# Side-chain preferences of a nanobody against a UspA domain-containing protein

An arginine projects from a helix of the target, a UspA domain-containing protein from Actinomycetota, into a site that also takes in a proline-rich loop, a strand and a second helix. The binder is a 119-residue nanobody. All structures and binding effects described here are computed, and none has been measured.

Target sequence: MKTIVLAYDESPEAGRALEKTVELAKVLSATVVVTSVAPVMHFAGRGIGPYDPADPPGRHRELAHDAVAILTEQGIVAKAVTALGEPGHTIVELADQEKAEMIVLGMSHHPHLSRIFGSVSEDVAHHAHCDVLLVH

Starting nanobody: EVQLQESGGGLVQAGGSLRLSCAASGRTDSILIIGWFRQAPGKEREFVAEIAWKGGSTYYADSVKGRFTISRDNAKNTVYLQMNSLKPEDTAVYYCAAWTGIFDTDDYWGQGTQVTVSS

Predicted starting complex, target first:
């Protein structure tokens, strides 16, 4: 029995990653851990809190639970693990803790604000200790 | 270690108001975010509102925006949920939760307080 970590957000690429995860989990008889990572602020200890207030943890909790609901409707055993941290490192750390066989994430090619998703996927691919599937 | 105690639940008619309190004790300096969840009978626990322990930024679920307000008393380590314009669908056990680690699997939870909204 195997575990897949799905890194999830609001993007269309994440939606396609979720669809691919459904397919793979059924074939592999895998459980799925859905994560959504709220990025931490790296400025010196002053301000609103340890996270970006424009990207609050509660939004990430809702996203992860929504994805779990979809997976559960498809008969897949899934749980949500929402996190605070640097997204790439945090996804890899979770995958290691869960002994995941694979990390699945969407990758946006848009050069605007989507560039941060590209850097996350590059960081995961470079540092992961399991297979990484980037879904376009 | 953090301990949370909810209070303020009760029975109220639709359109009414309640204020929930969550008193935090123990290692409260480790709290990053504190907030409210609710669970109606036969349903999964759902997010309601949160506030950053430092700085006070708030975030609300769409279902409660404009009706509920989360706030904090820094001196008392207490978080409040002001619930106005209550509807029967707001009936649930309301839980306070504190996020202290990287992953929310290490969250601390209170015991819950019942809110019942009659029509």
């Amino acid at each position: 029995m195997k575990t897949i970590v799905l890194a999830y957000d609001e993007s269309p690429e994440a939606g396609r990653a979720l669809e691919k995860t459904v397919e793979l989990a059924k074939v592999l008889s895998a459980t799925v851990v859905v994560t959504s990572v709220a990025p931490v602020m790296h400025f010196a200890g002053r301000g609103i809190g340890p996270y970006d207030p424009a990207d609050p943890p509660g939004r990430h909790r809702e996203l992860a639970h929504d994805a779990v609901a979809i997976l559960t409707e498809q008969g897949i055993v899934a749980k949500a693990v929402t996190a605070l941290g640097e997204p790439g490192h945090t996804i890899v750390e979770l995958a290691d803790q869960e002994k995941a066989e694979m990390i699945v994430l969407g990758m946006s090619h848009h050069p605007h604000l989507s560039r941060i998703f590209g850097s996350v996927s590059e960081d995961v691919a470079h540092h992961a200790h399991c297979d990484v599937l980037l879904v376009h | 270690e953090v301990q949370l105690q909810e209070s303020g639940g009760g029975l109220v008619q639709a359109g009414g108001s309640l204020r929930l309190s969550c008193a935090a004790s123990g290692r409260t300096d480790s709290i990053l975010i504190i907030g409210w969840f609710r669970q109606a009978p036969g349903k999964e626990r759902e997010f309601v509102a949160e506030i950053a322990w430092k700085g006070g930024s708030t975030y609300y679920a769409d279902s409660v925006k404009g009706r509920f307000t989360i706030s904090r008393d820094n001196a008392k380590n207490t978080v409040y949920l002001q619930m106005n314009s209550l509807k029967p669908e707001d009936t649930a056990v309301y839980y306070c939760a504190a996020w202290t680690g990287i992953f929310d699997t290490d969250d601390y939870w209170g015991q819950g307080t019942q809110v019942t909204v009659s029509s």

Numbering is sequential along each chain and follows no antibody scheme. Initially, the binder's CDR3 runs along target strand residues V81 to L84 and forms salt bridges with the arginine, R61. CDR1, CDR2 and framework residues F37 and F47 meet the target's loop and helix between P50 and E62.

1. Versus the starting design, I102Q is predicted to bind far better. The CDR3 isoleucine offers only a backbone hydrogen bond to target L84. Glutamine keeps it, rests against target T90 and hydrogen-bonds to T90 and E93. Its amide probably suits this polar helix surface well enough to outweigh binder F103 losing touch with target E93 and Q97. This design becomes the running best.

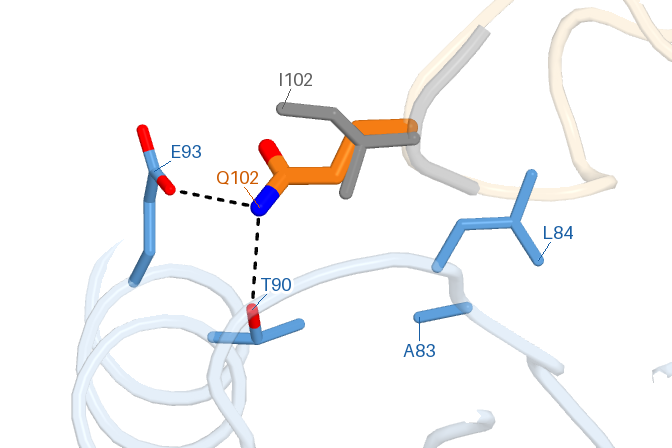
I102Q beside target L84, T90 and E93, with the old side chain gray, the new one orange and target residues blue. Here and below, any dashes link polar atoms that lie close in one sampled model; the discussion ignores those that don't recur across predictions.

2. If A52S goes ahead in CDR2, the running best is expected to remain much the better binder. Alanine has no consistent target contact in the current model, whereas serine lies against target Y51. The added contact does not explain the loss, though partly burying an unpaired hydroxyl could be costly.

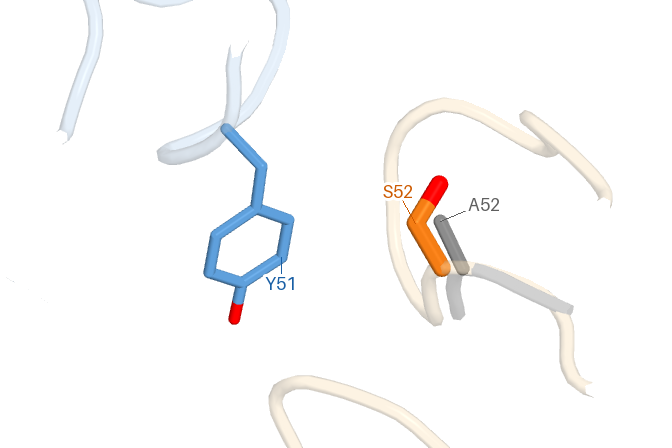
A52S beside target Y51.

3. Applied to CDR3, D104M is predicted to be strongly detrimental to binding. Aspartate forms a salt bridge with target R61 and hydrogen-bonds to the side chain and backbone of target T82. Methionine retains only the backbone pairing and packing with T82. Contacts also shift elsewhere, with binder F47 leaving target G58 and E62, but the missing carboxylate is the likeliest cause.

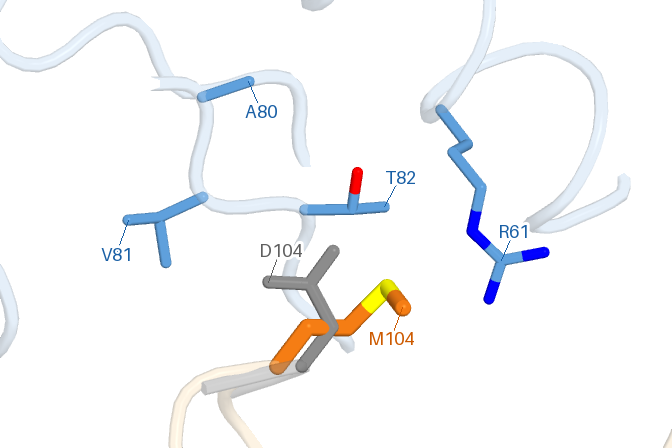
D104M with target R61, V81 and T82.

4. Against the running best, Y59W/Q102L is predicted to bind far worse. In CDR2, Y59 lies across target P56, G58 and R59 and hydrogen-bonds to E62, while binder Q102 bonds to target T90 and E93. The variant cannot be placed reliably on the target. Losing the hydroxyl, the amide or both could be responsible.

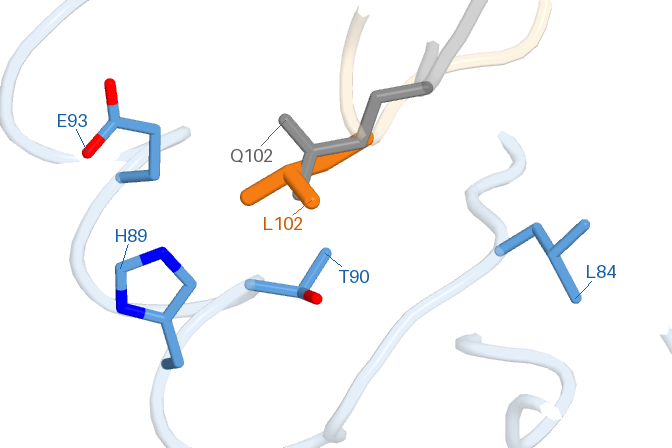
Q102L with target L84, T90 and E93.

5. With D107Y, the design is expected to fall far short of the running best. This CDR3 aspartate forms a salt bridge with target R61, which a bulky, neutral tyrosine cannot reproduce. No dependable complex emerges, so the value of the charge is inferred from the original contact.

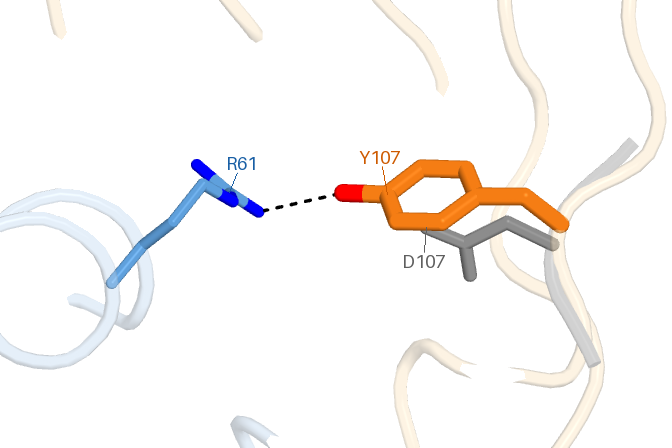
D107Y beside target R61.

6. F103E is predicted to be highly damaging to binding. The CDR3 phenylalanine covers target V81, A83, T90 and L94, a largely nonpolar patch between strand and helix. The variant's position is uncertain, but glutamate would plausibly pay heavily for shedding water there.

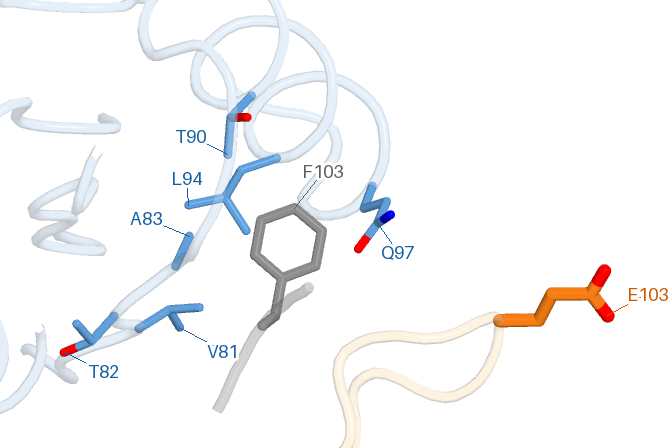
F103E superimposed on the earlier design's pose, with target V81, A83, T90 and L94.

7. Compared with the running best, Q102Y has far weaker modelled binding, and its contacts cannot be trusted. Tyrosine can form hydrogen bonds, but its rigid ring probably cannot present a polar group to target T90 and E93 as the flexible glutamine does.

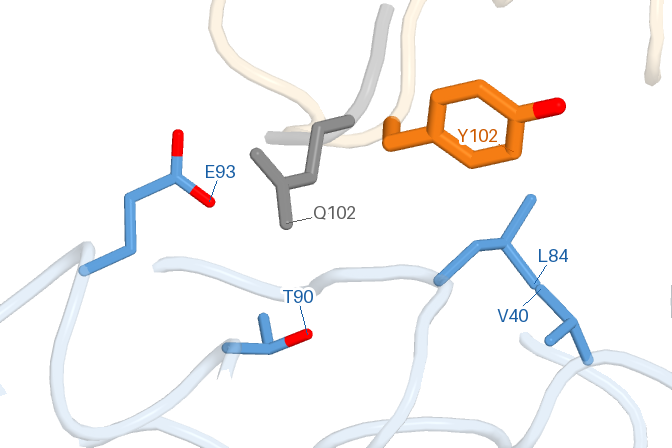
Q102Y with target V40, L84, T90 and E93.

8. Making E50L/Y59W in CDR2 leaves the running best far ahead in predicted binding. Binder E50 touches target P57 and hydrogen-bonds to the backbone of G58, near the start of a helix, where an acidic group is often welcome. Leucine cannot make that bond, and tryptophan removes the hydroxyl that meets target E62. The variant has no clear placement, and neither change can be blamed alone.

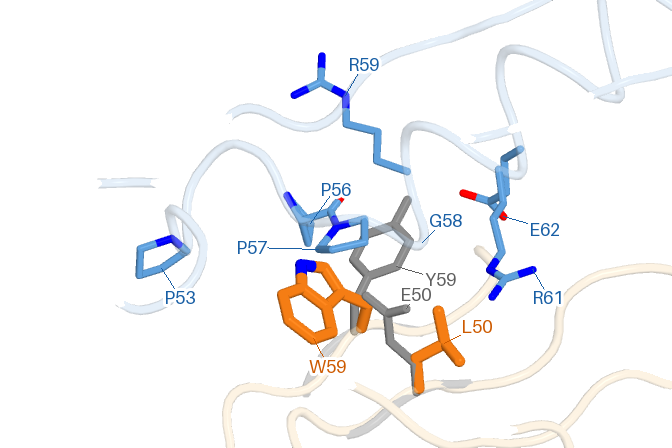
E50L/Y59W superimposed on the earlier design's pose, with target P56, P57, G58, R59 and E62.

9. In CDR1, L32N is predicted to be strongly detrimental. Leucine only grazes target L84, while asparagine sits more firmly against it. Other contacts appear, including binder S57 with target Y51, and binder F47 loses target E62. These shifts do not readily explain so large a loss.

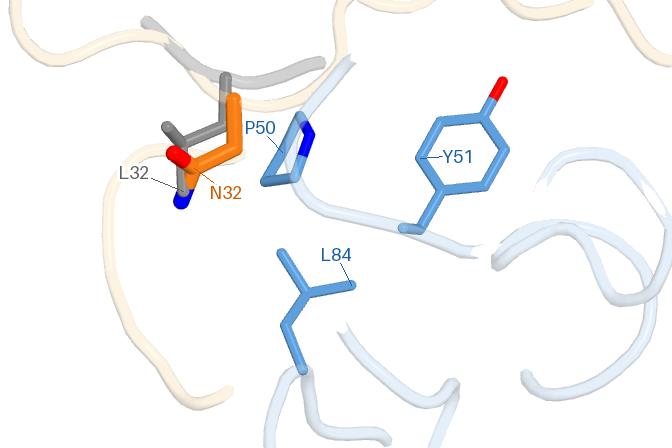
L32N with target P50, Y51 and L84.

10. Versus the running best, K54S/S57H is predicted to bind better. Neither CDR2 position has a lasting target contact beforehand, and position 54 still has none afterwards. Histidine at 57 reaches P53 in the target loop. A ring lying against proline is a plausible source of the gain, although the changes are not tested separately. Both are carried forward.

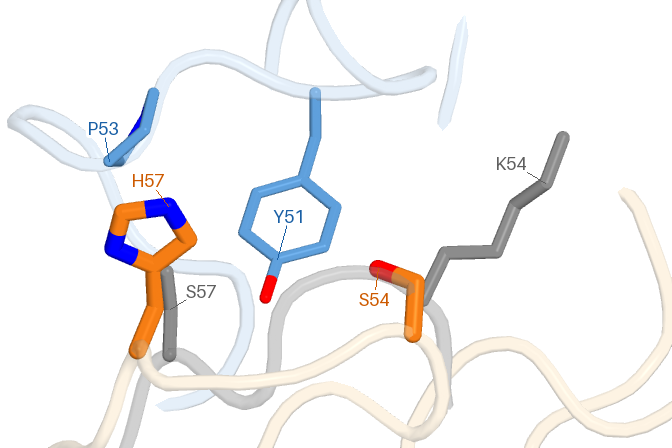
K54S/S57H with target Y51 and P53.

11. If G101F/D107W is made in CDR3, the running best is expected to stay far stronger. Binder G101 just brushes target L84, and D107 pairs with target R61. No credible arrangement is found for the variant. The large rings may crowd the loop, and the salt bridge is forfeited, but these effects cannot be separated.

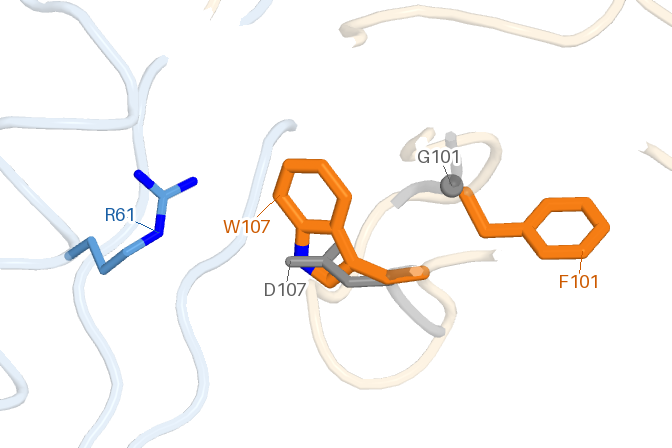
G101F/D107W with target R61.

12. Applied to the current binder, A52S is predicted to be detrimental to binding. Here alanine already touches target Y51, and serine does the same, so the contacts offer no explanation. Together with trial 2, the result suggests that a methyl group suits this spot better than a polar side chain.

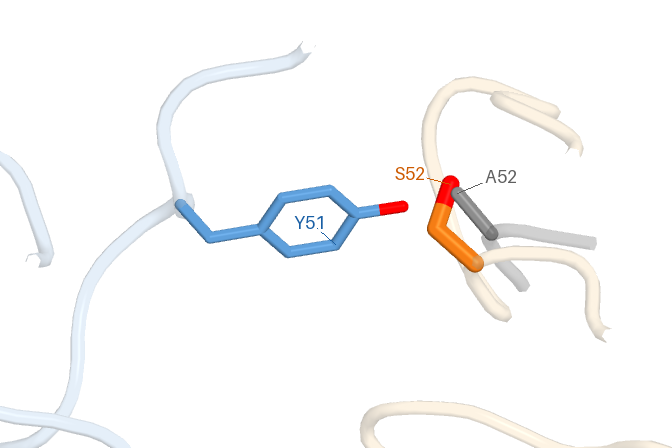
A52S next to target Y51.

13. Relative to the running best, F103N is computed to bind far worse, with no reliable geometry. Asparagine is neutral but small and polar, and probably cannot replace the ring over target V81, A83, T90 and L94. Lost nonpolar packing would account for both this result and that of F103E.

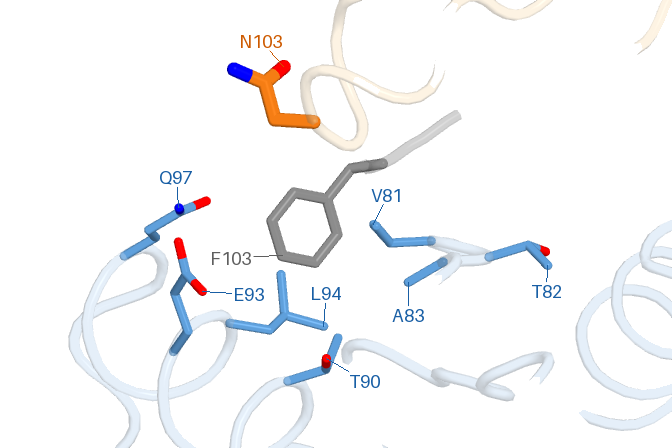
F103N superimposed on the earlier design's pose, with target V81, A83, T90 and L94.

14. With the reversion Q102I, predicted binding falls far below that of the running best. The backbone bond to target L84 survives and binder F103 regains target Q97, but the hydrogen bonds to target T90 and E93 disappear. This supports the amide as the source of the gain in trial 1.

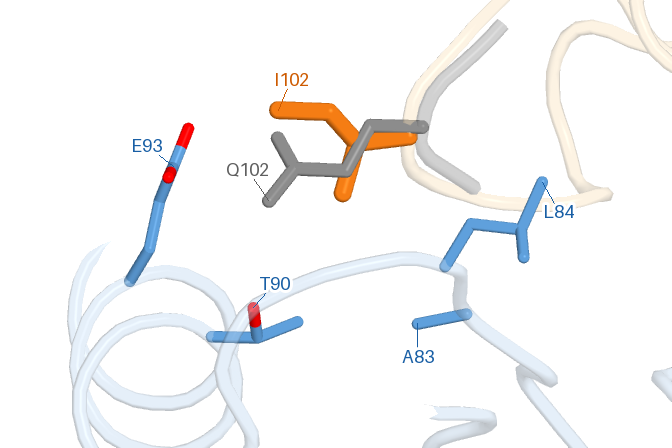
Q102I with target L84, T90 and E93.

15. D104E/D107V is predicted to be severely harmful to binding. Both binder aspartates pair with target R61, and D104 also bonds to target T82. Valine removes a charge, while glutamate keeps one but may overreach its partners. The modelled complex is too uncertain to show either effect, and glutamate alone remains untested.

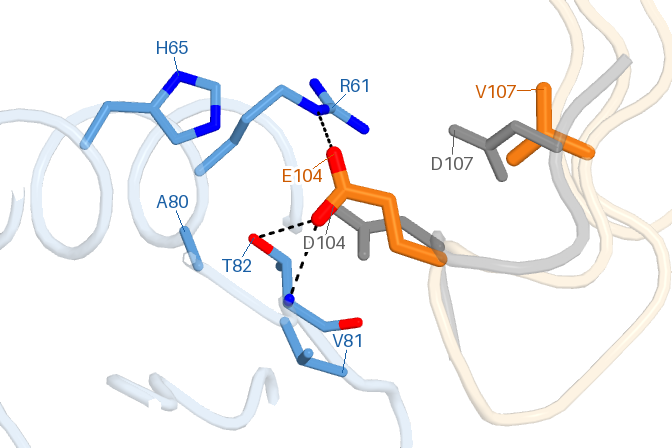
D104E/D107V with target R61, H65, V81 and T82.

16. Versus the running best, Y59D is predicted to bind far worse, and no trustworthy placement results. Aspartate lacks the ring that covers target P56, G58 and R59. It would also bring a negative charge toward target E62, where tyrosine donates a hydrogen bond, so lost packing and repulsion may both contribute.

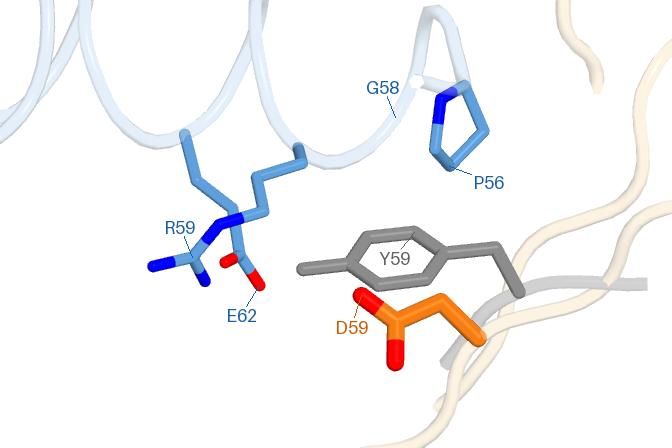
Y59D with target P56, G58, R59 and E62.

17. If W99R goes ahead in CDR3, the running best is expected to be outperformed. Tryptophan lies against target P57, R61, T82, A83 and L84. Arginine keeps the L84 contact and hydrogen-bonds to T82, but places its positive charge near target R61. The contacts explain the gain only in part: the new bond may help, and binder D104 and D107 may temper the repulsion. The change is kept.

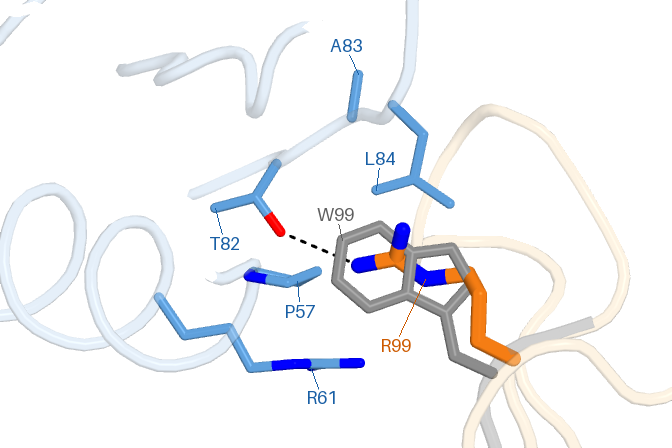
W99R with target P57, R61, T82 and L84.

18. Applied to CDR1, I33F is predicted to be roughly neutral for binding. Both side chains rest on target Y51 and P57, suggesting that either nonpolar shape serves. Binder D104 gains packing against target R61, while binder R99 loses target L84. The change is not adopted.

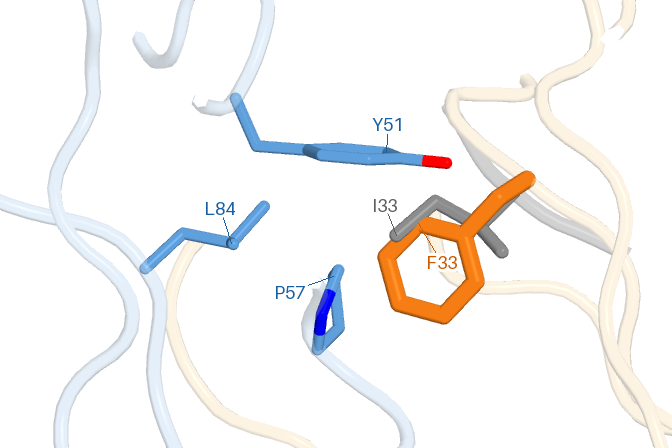
I33F with target Y51, P57 and L84.

The best design overall carries K54S/S57H/W99R/I102Q. It is predicted to bind far better than the starting nanobody, and its interface is modelled with confidence.

Final sequence: EVQLQESGGGLVQAGGSLRLSCAASGRTDSILIIGWFRQAPGKEREFVAEIAWSGGHTYYADSVKGRFTISRDNAKNTVYLQMNSLKPEDTAVYYCAARTGQFDTDDYWGQGTQVTVSS

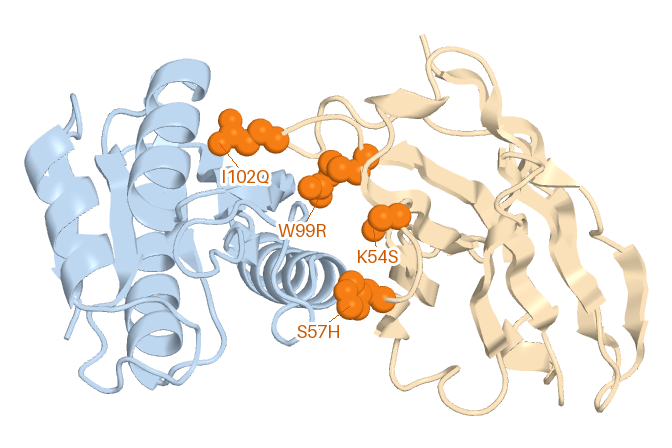
The whole final complex, with the target pale blue, the binder pale orange and side chains that differ from the start as orange spheres.

The predictions favor a binder whose CDR3 backbone pairs with the target strand at T82 and L84. On that loop, they favor glutamine at 102 for the polar surface around target T90, phenylalanine at 103 for the adjacent nonpolar patch, and aspartates at 104 and 107 for target R61. Arginine is preferred to tryptophan at 99, despite the nearby like charge.

In CDR2, the favored residues are tyrosine at 59 against the target helix, alanine at 52 and, as a pair, serine at 54 and histidine at 57. Binder E50 supplies a hydrogen bond to the target backbone, though it is never tested alone, and CDR1 position 33 accepts isoleucine or phenylalanine. The predictions argue against removing either aspartate facing target R61, exchanging the binder's rings at 59 or 103 for smaller polar groups, placing nonpolar or aromatic side chains at 102, and introducing asparagine at 32 or serine at 52.